The starting design is an antibody Fv set against a largely helical face of the ribonuclease P protein component from Actinomycetes.

Target: MLPRAHRMVDPADFRTTSRQGARAGTPLVVVHCRTDEDPHGCLVGFVVPKREIKRATGRNRVKRQLRHLMRERLAHIPSGTHIVIRANAAALESSYEELGNQLDNALGRALRKCRTRRSTSLPQQADNGARQ

Starting design: VH: QVQLQQSGAELARPGASVKLSCKASGYTYRWNIDQWLKQRPGQGLEWIGAIYTFYDDVKFTQKFKDKATLTADKSSTTAYMQLSSLASEDSAVYYCARLEGPRGKPEYWGQGTTLTVSS VL: QAVVTQESALTTSPGETVTLTCRSSTGAVTTDHSVNWVQEKPDHLFTGLIGGTSYRQPGVPARFSGSLIGDKAALIITGAQTEDEAIYFCALQYRNIGVFGGGTKLTVL

Every structure and binding outcome here is a prediction, with no measurement behind it. Binder residues are marked VH or VL and numbered sequentially along each chain; unmarked residues are the target's.

VH W31, VH F54 and VH Y55 lie along the helix bearing L107, G108 and L111, while VH D56 and VH D57 form salt bridges with R112 and R115. VH Y52 rests on H76, and VL N96 hydrogen-bonds to the backbone of A75, I77 and S79. Each candidate is made from the best design so far, and its edits are kept only if it improves on that design.

## Candidate 1

What do VH W31V and VH K59Y do to binding? They greatly reduce predicted binding. The tryptophan lay against L107, whereas the lysine had no stable contact. Valine may leave a hydrophobic gap, but the candidate cannot be reliably placed on the target.

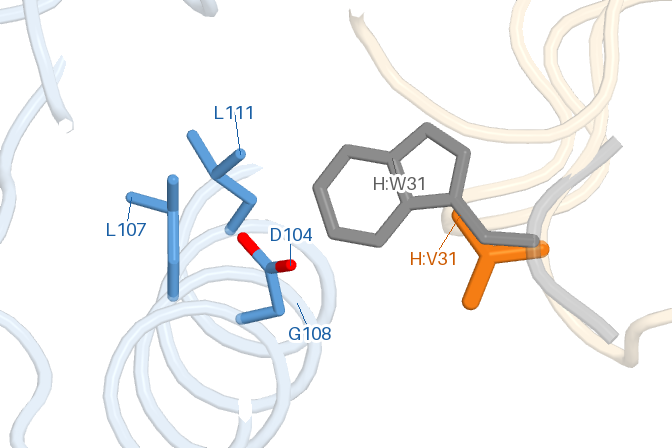
VH W31V laid onto the earlier pose near D104, L107 and L111, with the old side chain gray, the new orange and target residues blue. Dashes in these pictures mark polar contacts in a single prediction; a bond that most other predictions lack is treated as absent in the text.

## Candidate 2

Do VL S34D and VL R95K raise binding? They don't; they are predicted to lower it. The serine grazed A75 and H76, and the arginine hydrogen-bonded to the P39 backbone. Lysine may not reproduce that bond, though the new pose is uncertain.

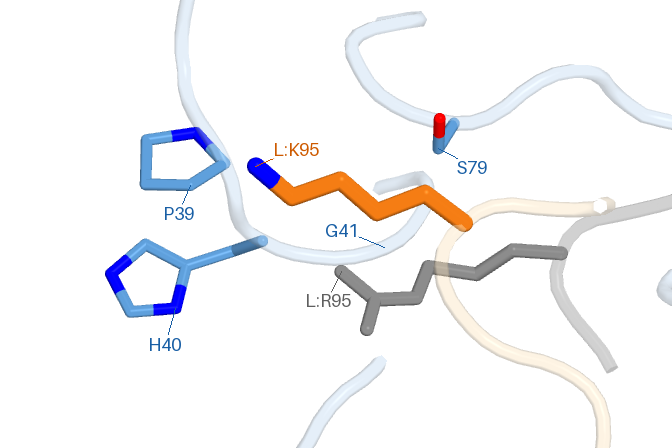
VL R95K beside P39 and S79.

## Candidate 3

With VL D32L, VL S34Y and VL N96V, would binding stay the same? No, modelled binding falls sharply, and no dependable pose emerges. Leucine and valine side chains cannot replace the hydrogen bonds to H6 and the backbone around I77, a plausible cost.

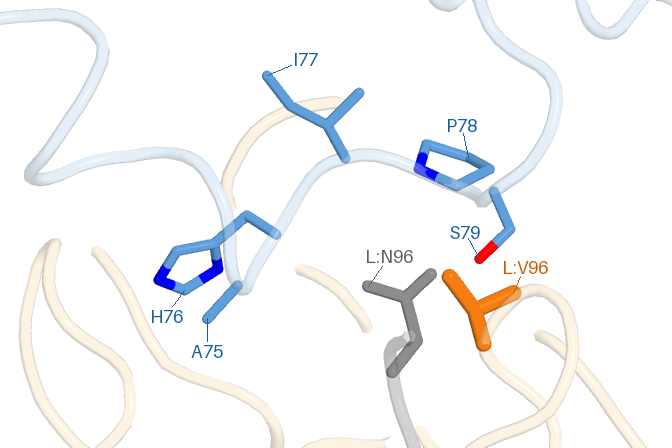
VL N96V beside A75, I77 and S79.

## Candidate 4

How do VH Y52D and VL R95E affect binding? Predicted binding is much weaker. Smaller acids replace the ring against H76 and the hydrogen-bond donor to P39. Either loss could matter, but the new contacts are unresolved.

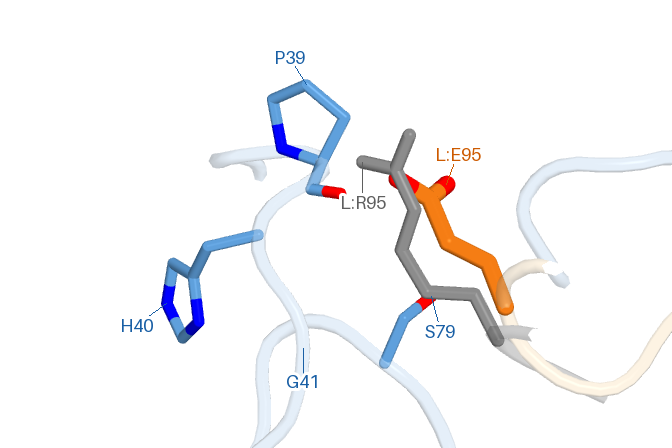
VL R95E laid onto the earlier pose near P39 and S79.

## Candidate 5

Do VH D57K and VL D32G strengthen binding? No, computed binding drops steeply, leaving no trustworthy pose. The aspartates engaged R115 and H6; lysine may repel the former, and glycine has no side chain to offer the latter.

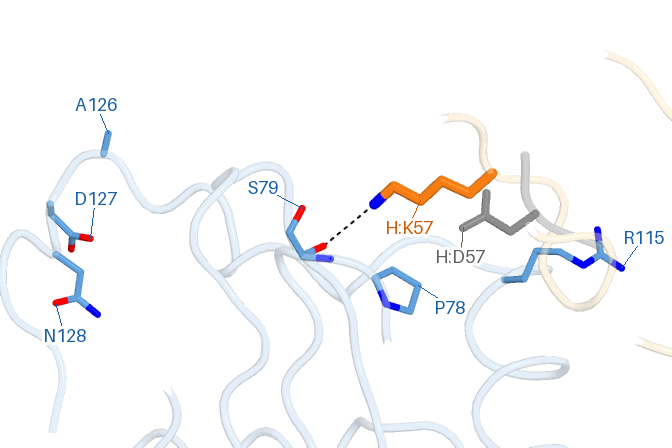
VH D57K near P78 and R115.

## Candidate 6

If VH F54I and VL D32S were the only differences, would binding hold steady? Yes, it is predicted to stay about the same. Isoleucine keeps the G108 contact and adds a backbone hydrogen bond to R112, while serine loses the bond to H6. These changes may offset each other.

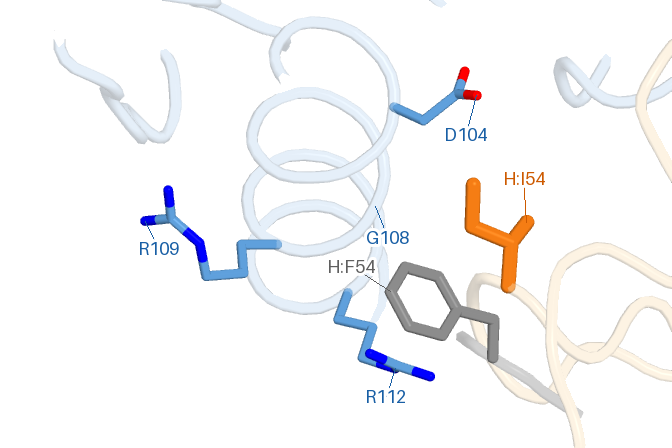
VH F54I near G108 and R112.

## Candidate 7

What follows from VH D57F and VL D32E? Predicted binding improves, and both edits are kept. Phenylalanine trades the R115 salt bridge for packing against both P78 and R115, while glutamate lets go of H6.

The pose shifts, bringing VH W31 and the VH G101 backbone to H76 and breaking the salt bridge from VH D56 to R112. This patch may favor nonpolar coverage over charge pairing.

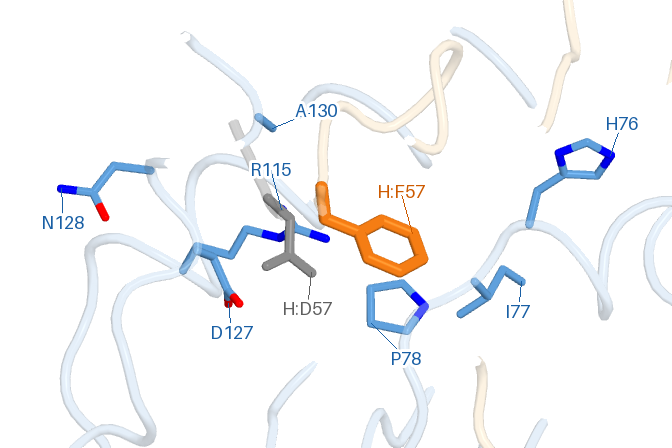
VH D57F near H76, P78 and R115.

## Candidate 8

Do VH Y52R, VH Y55I and VL N96D raise binding? They do, by a large predicted margin, and all carry forward. Where tyrosine leaned on H76, arginine hydrogen-bonds to its backbone and touches P78. Isoleucine keeps L111 and adds P78. Aspartate retains the bond to the S79 backbone and gains one to its hydroxyl. Together they seem to grip this loop more fully.

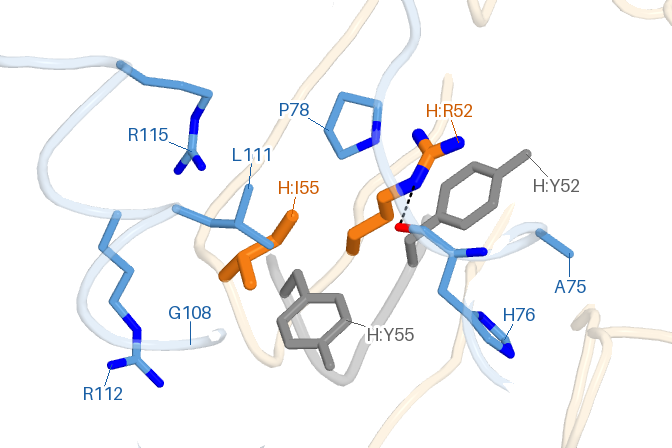
VH Y55I and VH Y52R around H76, P78 and L111.

## Candidate 9

Would VH Y29F and VL Y94G leave binding unchanged? No, modelled binding decreases greatly. The VH tyrosine only brushed R73 and H76, and the VL tyrosine P39, so direct contacts explain little. The pose shifts and VL D96 loses its packing against S79, so perhaps the tyrosines support the binder's loops.

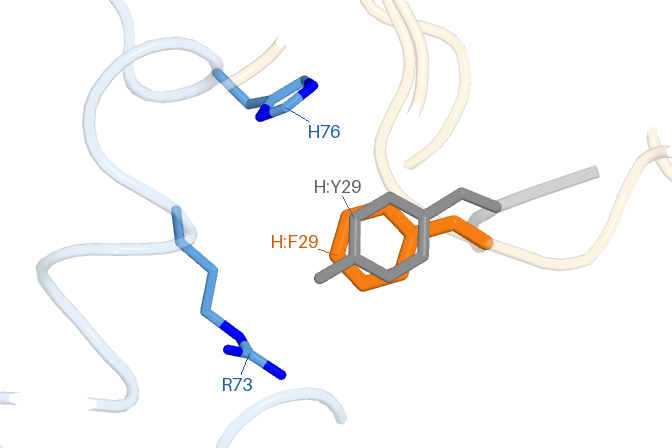
VH Y29F near R73 and H76.

## Candidate 10

What is the effect of VH W31F and VL D96E? Predicted binding is greatly reduced. Phenylalanine keeps R73, H76 and D104 but loses I77, L107, L111 and the hydrogen bond to D104. Glutamate still bonds to S79 but no longer nestles against it. The smaller ring probably underfills its site, though the longer acid may share the blame.

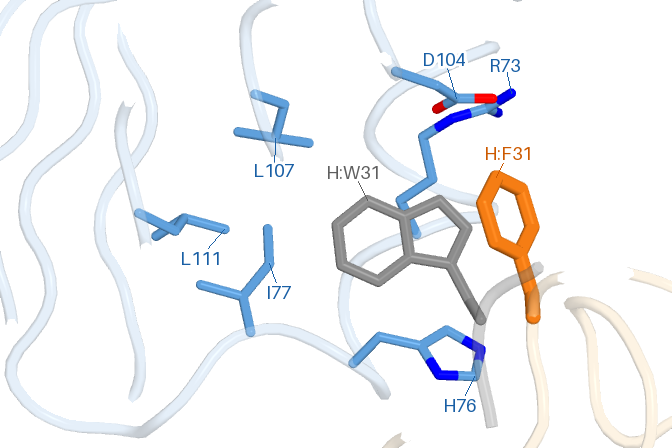
VH W31F among I77, D104, L107 and L111.

## Candidate 11

Do VH F54L, VH D56S and VL R95K improve binding? They don't; computed binding declines. Leucine gives up D104 and G108, serine bonds to R112 in place of a backbone bond to R115, and lysine loses arginine's salt bridge and hydrogen bond to E37. The losses apparently outweigh the gain.

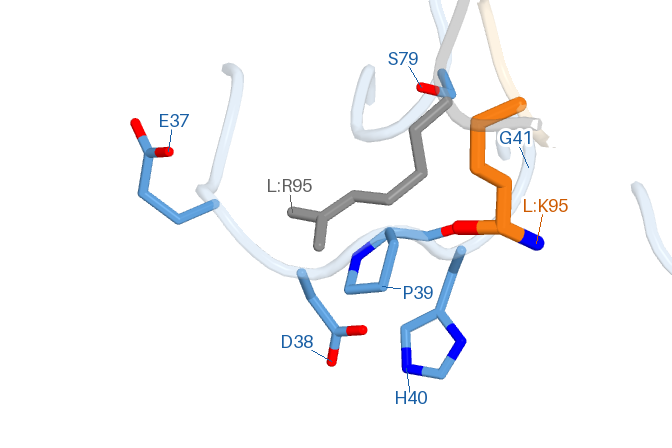
VL R95K near E37 and P39.

## Candidate 12

With VH F57G and VL D96F, would binding remain the same? No, it is expected to fall steeply, and no reliable pose is found. Glycine removes the ring covering P78 and R115, and phenylalanine's side chain cannot hydrogen-bond to S79. Either could be responsible.

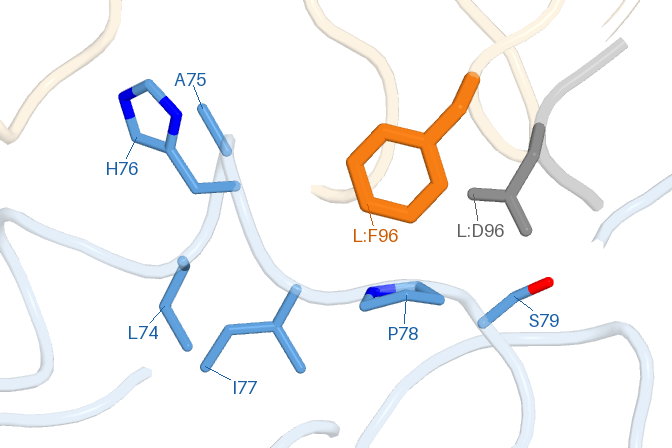
VL D96F near P78 and S79.

## Candidate 13

How does binding respond to VH P106F and VL S34Y? It is predicted to strengthen, so both edits stay. Tyrosine reaches A75 where serine had no lasting contact, and VL E32 meets H6. Neither residue at VH 106 holds the target, so any effect there is probably indirect. VL S34Y also appeared in candidate 3, suggesting that the accompanying residues matter.

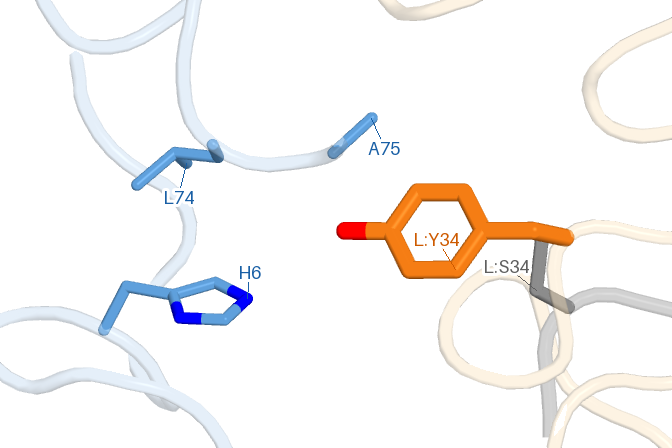
VL S34Y near H6, L74 and A75.

## Candidate 14

Do VH N32T and VH E100A raise binding? They don't; predicted binding is about flat, and neither is kept. Both positions merely skim H76 before and after, which may explain their tolerance.

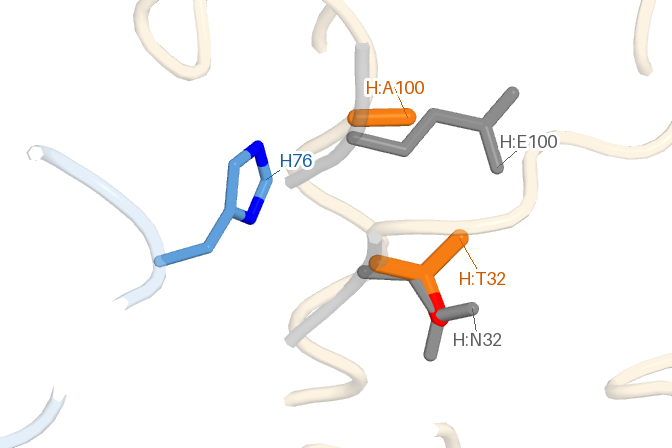
VH N32T and VH E100A beside H76.

## Candidate 15

Would binding be unchanged by VH I33L, VH F54L and VH P102E? No, modelled binding decreases. VH L33 loses faint contacts with A75 and H76, while VH L54 loses D104 and the backbone bond to R112. The new glutamate sits against E72, where like charges probably repel.

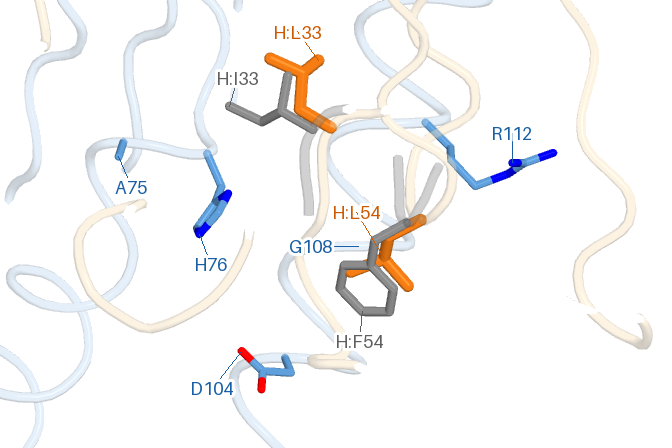
VH F54L and VH I33L near H76, D104 and G108.

## The resulting design

Candidate 13 is the overall best, with a confidently modelled interface and far better predicted binding than the start. It carries VH Y52R, Y55I, D57F and P106F, and VL D32E, S34Y and N96D.

Final design: VH: QVQLQQSGAELARPGASVKLSCKASGYTYRWNIDQWLKQRPGQGLEWIGAIRTFIDFVKFTQKFKDKATLTADKSSTTAYMQLSSLASEDSAVYYCARLEGPRGKFEYWGQGTTLTVSS VL: QAVVTQESALTTSPGETVTLTCRSSTGAVTTEHYVNWVQEKPDHLFTGLIGGTSYRQPGVPARFSGSLIGDKAALIITGAQTEDEAIYFCALQYRDIGVFGGGTKLTVL

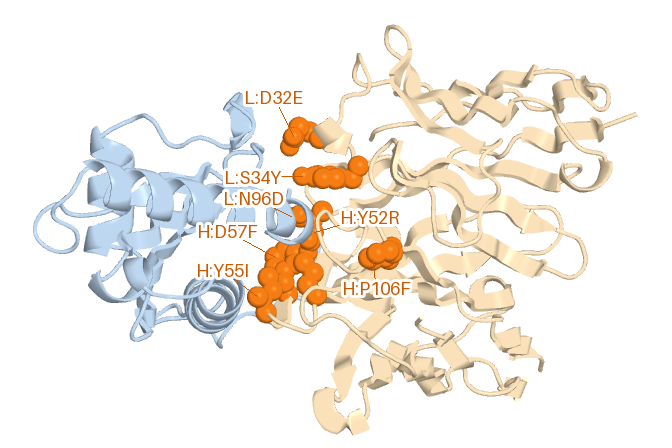
The final complex, with the target pale blue, the binder pale orange and side chains that differ from the start as orange spheres.

The predictions favor a nonpolar core: tryptophan at VH 31 spanning H76, I77, L107 and L111, isoleucine at VH 55 and phenylalanine at VH 57 over P78, and phenylalanine at VH 54 against G108, where isoleucine also appears tolerable. Around it, they favor arginine at VH 52 for the backbone of A75 and H76, aspartate at VL 96 for S79, arginine at VL 95 beside P39, and tyrosine at VL 34 against A75.

Because the edits came in groups, each preference is an inference. On that footing, the predictions argue against shrinking VH W31, leucine at VH 54, lysine or glycine at VH 57, a nonpolar side chain at VL 96, an acid facing E72, and replacing VH Y29 and VL Y94 together just because they hardly meet the target.